The site on GTP cyclohydrolase 1 posed a mixed chemical problem: a binder had to cover exposed aliphatic and aromatic side chains while accommodating the acidic and basic residues around them.

Target sequence: MLQCLGEDPTREGLAKTPERYARAILFFTKGYTENPKDVVGNAIFTVDSRELVLVKDIEISSLCEHHLMPFVGKIHIGYIPDGRVLGLSKLARLAEIFARRLQLQERLTQQIANAIQQILEPQGVGVIMEASHMCMVTRGTQKYAAMTTTCCMTGVLQRDGRARDNFYFLLNRR

Starting 66-residue minibinder: GFEEYYEIARKEVPENLRESYREMYEMFEEVRKRVKGHENGEEIDKNLTSAFAELSEMMIAAKDNQ

Co-folded model of the target and the binder:
């Protein structure tokens, strides 16, 4: 836990480590005070396209609600529009609102997908998160390697395997 | 509870750390306020209280070596 603060224990004295950890928790709970609608603002645009929009490799980190330990990774967000799209920077910002809450990776993934569904009313949403959890890293001398993957699909991406296969195809392109 | 623990524990914190300890307490109080009413808020509050107690013991045990 203390190492997630990025502190060298010998640099500034260990006496300040608890305060710095508290500051980290304060940071990771900012999202409780934010409203998704306010963050999105006017960044919703009318479009004719109905093709999948996919933003991949968005960096994301959050704090586990049980152990107050970070999990860090990447989130991939896609949706099939139904007349409206969100500004691309706002997808990442929207995800950050929920990541800045005490979380479970599964709930974080679901909350982001549901928020996009409610705001844009798209034909479907797909959200995939890959993260490593700090508590698994502290169990040995090796650096972390294990990744946990969670997924939430809504609408046509839930119901139609062809749409979902296309989502995974585009996600796995390099 | 939480406030009662703080009032007792702060007397045990080395004097040179008491302002930092007060700041830590205030930050935890703000976090506890934020989680109130949200999903799993009661369990989260219990975990926050336990973390605060653990960090408090670290500050109480800290030596003034600087």
């Amino acid at each position: 836990m203390l190492q997630c603060l990025g502190e060298d224990p010998t640099r500034e004295g260990l006496a300040k480590t608890p305060e710095r950890y508290a500051r980290a928790i304060l940071f990771f709970t900012k999202g409780y005070t934010e409203n998704p609608k306010d963050v999105v603002g006017n960044a919703i645009f009318t479009v004719d396209s109905r093709e999948l929009v996919l933003v991949k490799d968005i960096e994301i980190s959050s704090l586990c609600e049980h152990h107050l330990m970070p999990f860090v990774g990447k989130i991939h967000i896609g949706y099939i529009p139904d007349g409206r799209v969100l500004g691309l920077s706002k997808l990442a910002r929207l995800a950050e609102i929920f990541a800045r809450r005490l979380q479970l990776q599964e709930r974080l993934t679901q909350q982001i997908a549901n928020a996009i569904q409610q705001i844009l009313e798209p034909q479907g949403v797909g959200v995939i998160m890959e993260a490593s959890h700090m508590c698994m890293v502290t169990r040995g001398t090796q650096k972390y390697a294990a990744m946990t993957t969670t997924c939430c699909m809504t609408g046509v991406l839930q119901r139609d395997g062809r749409a979902r296969d296309n989502f995974y195809f585009l996600l796995n392109r390099r | 509870g939480f406030e009662e623990y703080y009032e007792i524990a702060r007397k045990e914190v080395p004097e040179n750390l008491r302002e930092s300890y007060r700041e830590m307490y205030e930050m935890f109080e703000e976090v506890r306020k934020r989680v109130k009413g949200h999903e799993n808020g009661e369990e989260i509050d219990k975990n926050l209280t336990s973390a605060f107690a653990e960090l408090s013991e670290m500050m109480i045990a800290a030596k003034d070596n600087q």

None of these binders was made or assayed; all structures and outcomes were computed. Each mutant was built from and compared with the template, the best design up to that point.

## Mutant 1: E39N

Binder Glu39, in the loop between helices 2 and 3, formed a salt bridge with target Arg107. E39N improved predicted affinity and became the template. Asn39 still lay against Arg107 and gained a hydrogen bond to target Gln111, suggesting that a short amide suited this polar patch better than a carboxylate.

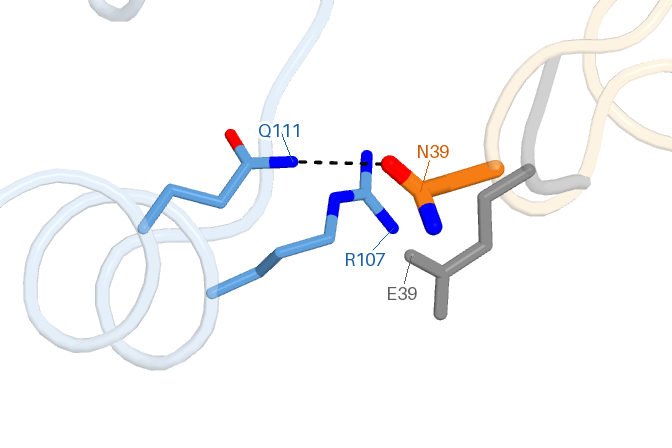
E39N beside target Arg107 and Gln111, with the old side chain gray, the new orange and target residues blue. These views use one predicted model apiece and draw its polar contacts as dashes; only those that persist from model to model count as bonds in the text.

## Mutant 2: V31I and I44N

Binder Val31 (helix 2) touched target Ile25, Leu26 and Thr29, while binder Ile44 (helix 3) touched target Glu65 and Leu102. The V31I/I44N variant was expected to bind less avidly than the template. Ile31 lost Thr29, and neighboring binder Met24 and Phe28 also lost contacts; Asn44 kept both partners. Either added bulk or polarity beside Leu102 could have been responsible.

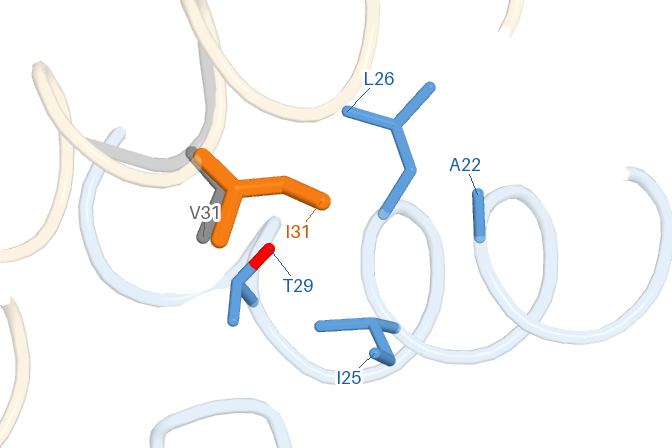
V31I among target Ala22, Ile25, Leu26 and Thr29.

## Mutant 3: H38K and N40H

In the binder loop, His38 rested on target Tyr32 and Asn40 hydrogen-bonded to target Glu65. The H38K/N40H change greatly hurt predicted binding. No reliable complex emerged, leaving the cause unresolved.

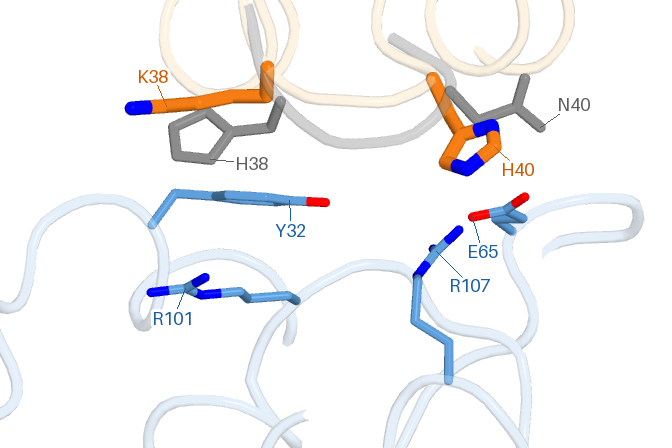
N40H and H38K near target Tyr32, Glu65, Arg101 and Arg107.

## Mutant 4: E23K

Binder Glu23, on helix 2, formed a salt bridge with target Arg23 but lay near the like-charged target Glu19. In the model, E23K engaged the target about as strongly as the template did and was not retained. Lys23 and binder Met27 both touched Glu19. Relief of repulsion may have offset the lost salt bridge.

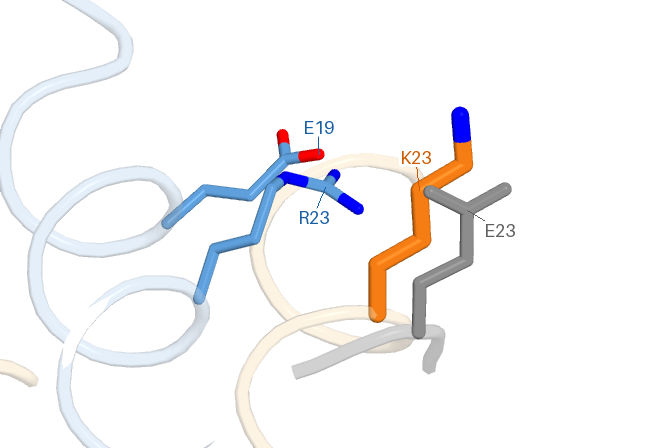
E23K beside target Glu19 and Arg23.

## Mutant 5: N40H and A51L

Binder Asn40 hydrogen-bonded to target Glu65, and binder Ala51 (helix 3) only grazed target Leu68. The N40H/A51L binder was computed to bind far more weakly than the template. Leu51 reached target Tyr21 and Leu68. His40 switched to target Arg107, while binder Asn39 lost both its partners and binder Phe28 lost target Ile25. Disruption of the loop may have contributed, although neither mutation was isolated.

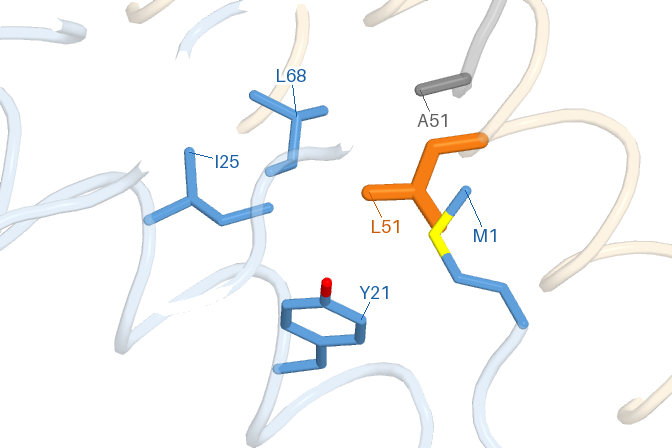
A51L among target Met1, Tyr21, Ile25 and Leu68.

## Mutant 6: V35F and H38G

Binder Val35, late in helix 2, and His38 both contacted target Tyr32. V35F with H38G sharply weakened predicted affinity. The binder could not be placed with confidence; crowding by phenylalanine and a more flexible loop were both plausible causes.

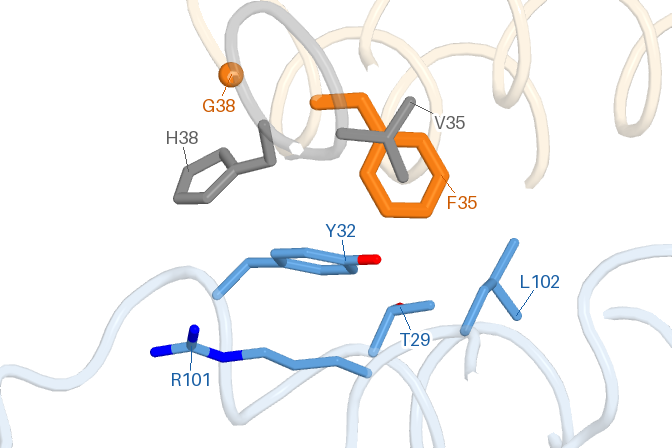
V35F and H38G near target Thr29, Tyr32, Arg101 and Leu102.

## Mutant 7: E23R and E30Q

On helix 2, binder Glu23 faced target Glu19 and Arg23, and binder Glu30 leaned on target Leu26. The E23R/E30Q variant was expected to bind more avidly than the template and replaced it. Binder Arg23 formed a salt bridge with Glu19 despite the nearby target Arg23, and binder Met24 also reached Glu19. Gln30 stayed on Leu26. The new ion pair, the removal of charge beside a leucine, or both may have helped.

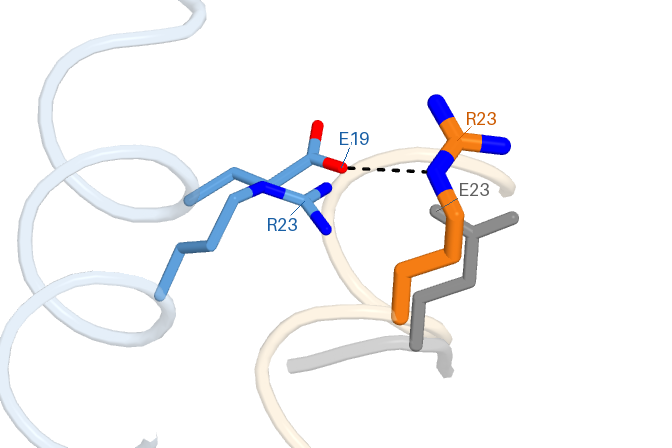
E23R beside target Glu19 and Arg23.

## Mutant 8: N47S

Binder Asn47, on helix 3, hydrogen-bonded to the backbone of target Glu65 and lay against target His66. The N47S change hurt predicted binding. Ser47 bonded to both residues' backbones but no longer packed against His66, suggesting that an added hydrogen bond did not compensate for the smaller surface.

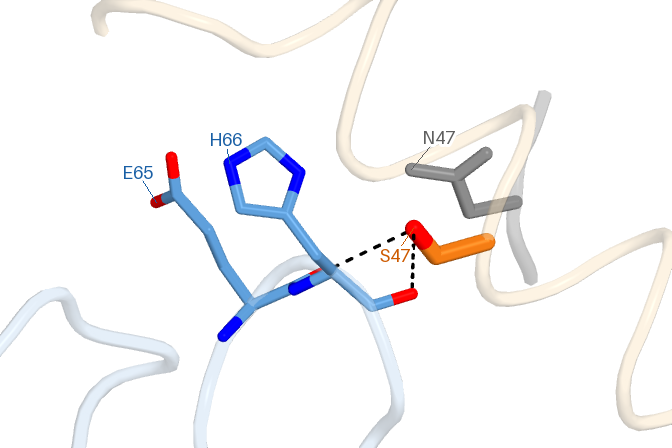
N47S beside target Glu65 and His66.

## Mutant 9: V35L

Binder Val35 sat against target Tyr32. As modelled, V35L engaged the target much less strongly than the template did. Leu35 kept that contact, but binder Arg34 lost Tyr32 and binder Asn40 lost its bond to target Glu65. The longer side chain probably displaced its neighbors.

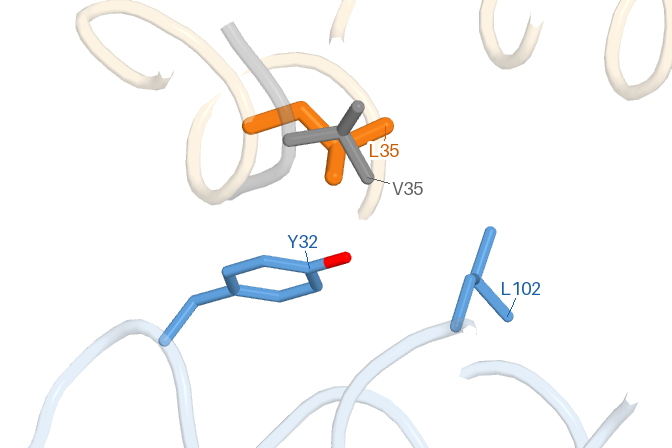
V35L near target Tyr32 and Leu102.

## Mutant 10: V31A and N40H

Binder Val31 spanned target Ile25, Leu26 and Thr29, while binder Asn40 bonded to target Glu65. The V31A/N40H binder was computed to bind about as strongly as the template, which was kept. Ala31 retained only Thr29, and His40 touched target Arg107. Binder Leu48 gained target Ile25 and Leu102, perhaps offsetting these losses and others at binder Met24, Arg34 and Met58.

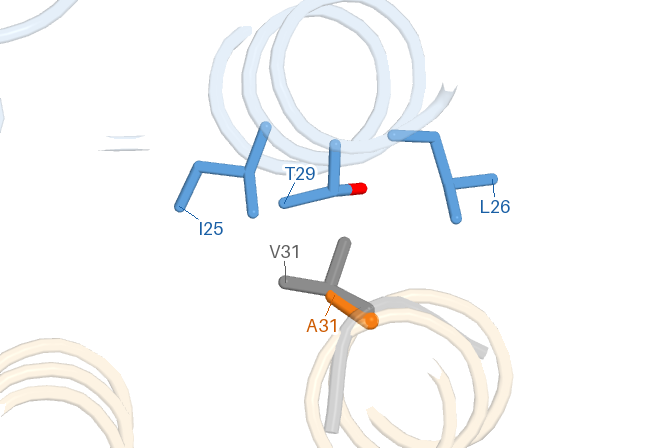
V31A among target Ile25, Leu26 and Thr29.

## Mutant 11: A62Y

Binder Ala62, late in helix 3, scarcely reached target Ala15. A62Y left predicted affinity essentially unchanged and was not retained. Tyr62 covered target Arg11 and Ala15, and binder Leu48 gained target Leu102, but the extra contact apparently added little.

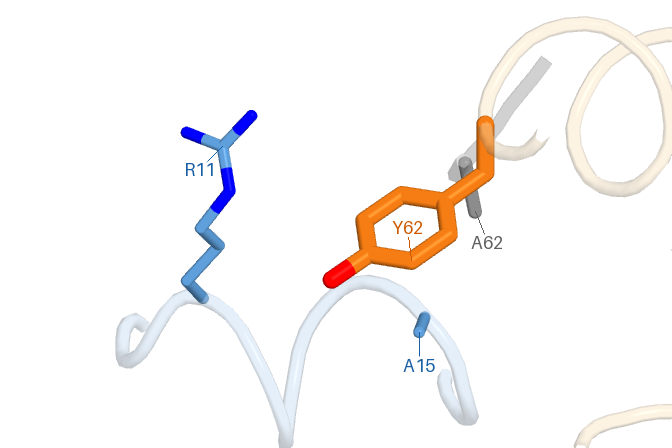
A62Y beside target Arg11 and Ala15.

## Mutant 12: N40I

Binder Asn40 linked the loop to target Glu65. The N40I variant was expected to bind less avidly than the template. Ile40 instead met target Tyr32, whose backbone bonded to binder His38, and binder Leu48 replaced Ile44 against target Leu102. These gains apparently did not repay the lost hydrogen bond and packing.

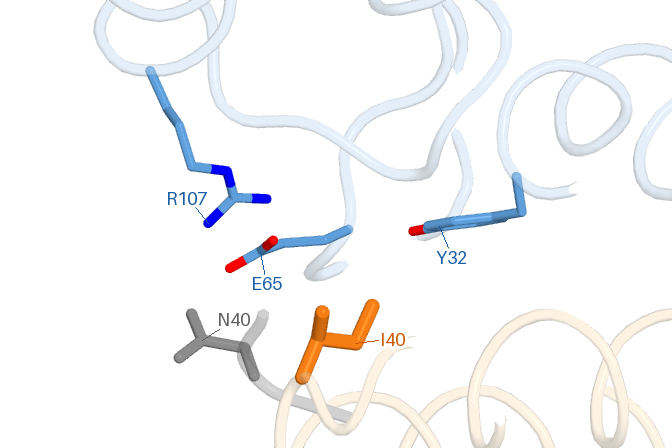
N40I near target Tyr32, Glu65 and Arg107.

## Mutant 13: V35W and Q66W

Binder Val35 contacted target Tyr32, while the binder's terminal Gln66 brushed target Arg11. The V35W/Q66W change severely hurt predicted binding. No dependable binding mode was found. Crowding at position 35 would fit the leucine and phenylalanine results, although an effect of Trp66 could not be excluded.

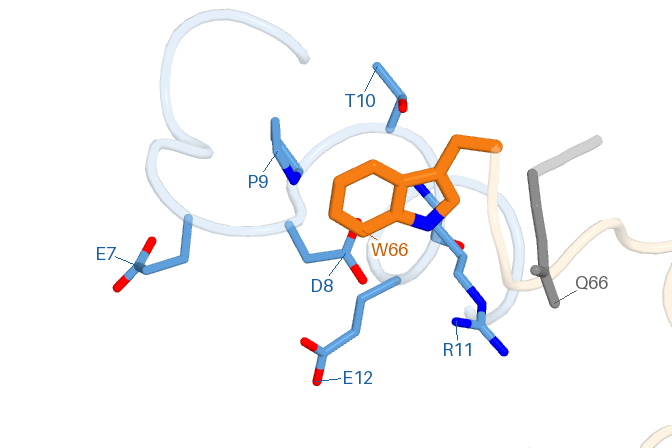
Q66W, overlaid on the earlier design's pose, near target Glu7 through Glu12.

## Mutant 14: N16E and A51L

Binder Asn16, on helix 2, had no persistent target contact, and binder Ala51 only just reached target Leu68. In the model, N16E/A51L engaged the target more strongly than the template did and was carried forward. Glu16 also lacked a steady partner, whereas Leu51 packed against target Tyr21 and Leu68; binder Phe28 lost target Ile25. Hydrophobic filling was the likelier explanation, but Leu51 was never tested alone and had fared poorly alongside N40H.

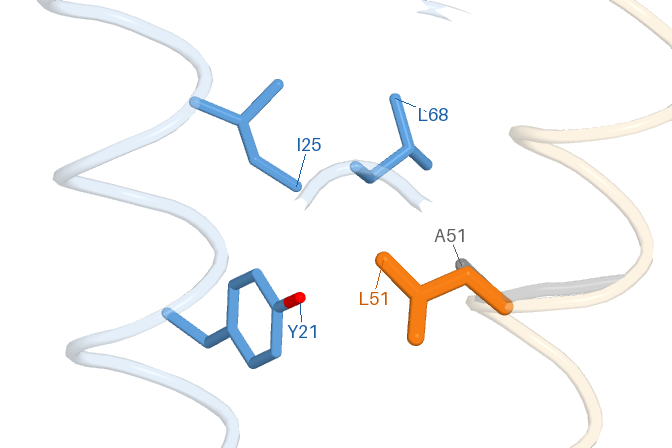
A51L among target Tyr21, Ile25 and Leu68.

## Mutant 15: R23E and Q30E

Binder Arg23 paired with target Glu19, and binder Gln30 touched target Leu26. The R23E/Q30E binder was computed to bind far more weakly than the template. Glu23 regained the salt bridge to target Arg23 but again approached Glu19, while Glu30 remained on Leu26. This reversal of mutant 7 suggested that negative charge was unfavorable at one or both positions.

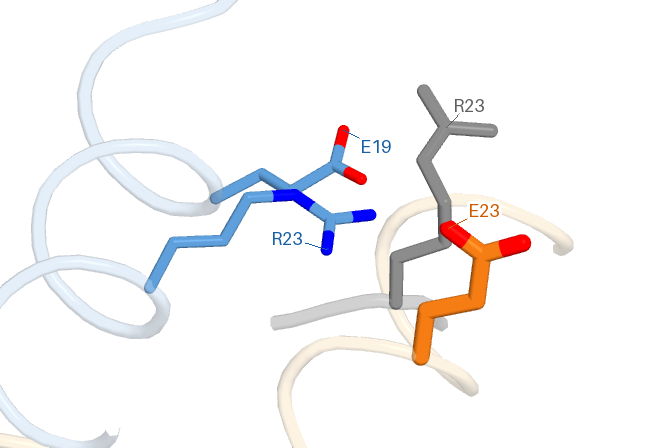
R23E beside target Glu19 and Arg23.

## Mutant 16: R23Y

Binder Arg23 supplied both packing and a countercharge to target Glu19. R23Y greatly weakened predicted affinity. The complex was too uncertain to interpret, although a neutral tyrosine could not have preserved the salt bridge.

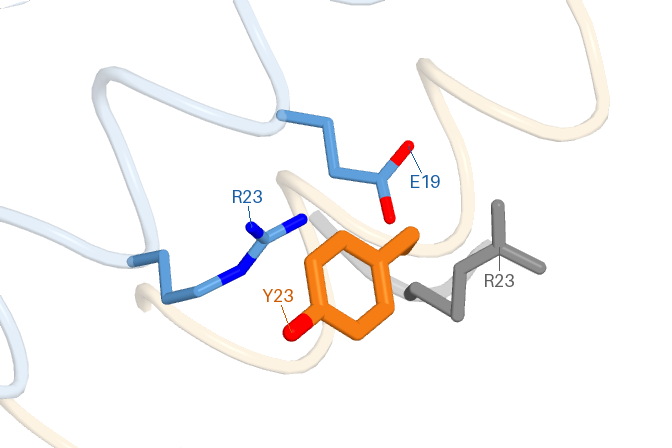
R23Y beside target Glu19 and Arg23.

## Mutant 17: A62E

In this template, the backbone of binder Ala62 hydrogen-bonded to target Arg11. The A62E variant was expected to bind about as well as the template and was not retained. Glu62 made no lasting contact, while binder Phe28 regained target Ile25. Position 62 again appeared tolerant.

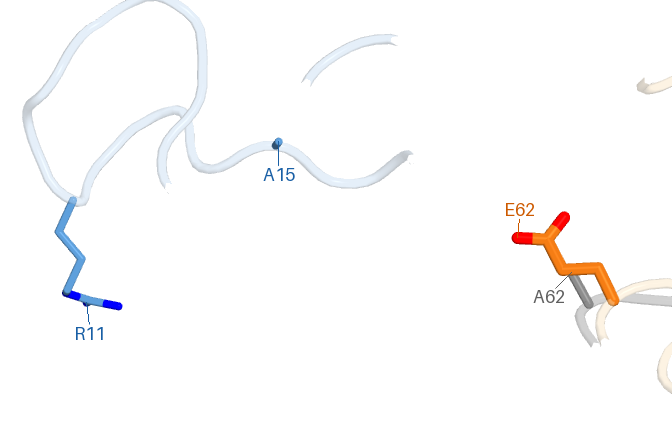
A62E near target Arg11 and Ala15.

## Mutant 18: F28T

Binder Phe28, midway along helix 2, rested on target Ala22. The F28T change markedly hurt predicted binding. No trustworthy placement resulted, so contacts offered no explanation; the ring may have supported the binder's own fold as well as the interface.

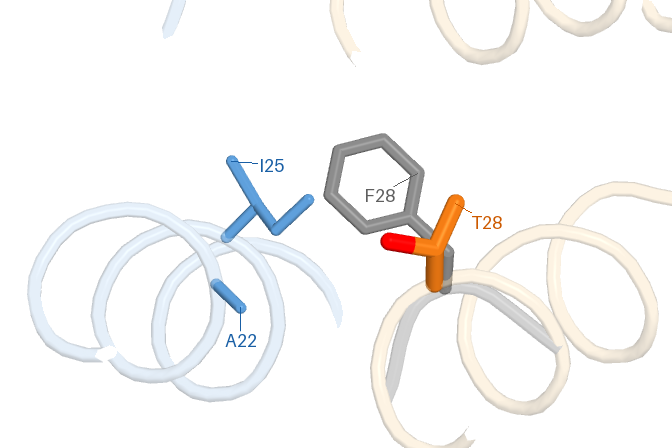
F28T near target Ala22 and Ile25.

## Final design and site preferences

Mutant 14 was the best design, carrying N16E, E23R, E30Q, E39N and A51L. It was predicted to bind far better than the starting design, through a confidently modelled interface.

Final sequence: GFEEYYEIARKEVPEELRESYRRMYEMFEQVRKRVKGHNNGEEIDKNLTSLFAELSEMMIAAKDNQ

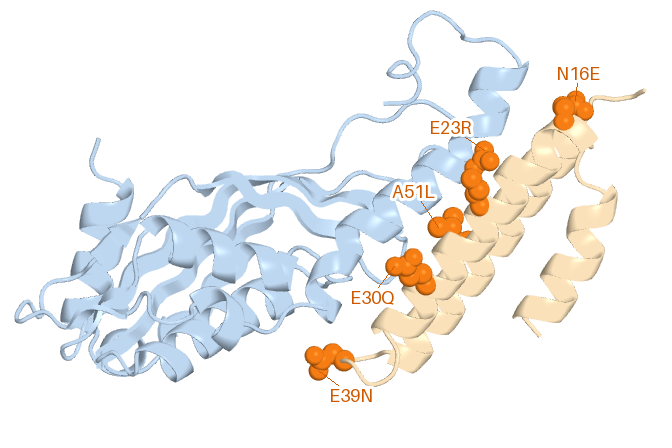
The final complex, with the target pale blue, the binder pale orange and the mutated side chains as orange spheres.

The predictions favored a closely fitted hydrophobic center. Binder Met24, Met27, Phe28, Val31 and Val35 covered the target helix from Pro18 to Tyr32, while binder Leu48, Leu51, Leu55 and Met59 together covered target Pro18, Tyr21 and Leu68. The preferred design had an aromatic ring at 28, compact valines at 31 and 35, and leucine at 51, the last gained together with Glu16.

Around this center, the predictions favored asparagines at binder positions 39, 40 and 47, hydrogen-bonding to target Gln111, Glu65 and the Glu65 backbone, respectively. They also favored arginine at 23, facing target Glu19, combined with neutral glutamine at 30. Binder Arg34 bonded to target Thr29 and the Leu26 backbone but was never varied, and neither substitution at 62 brought a gain. The predictions argued against enlarging position 35, shrinking 28 or 47, placing isoleucine at 40 or tyrosine at 23, and combining glutamates at 23 and 30.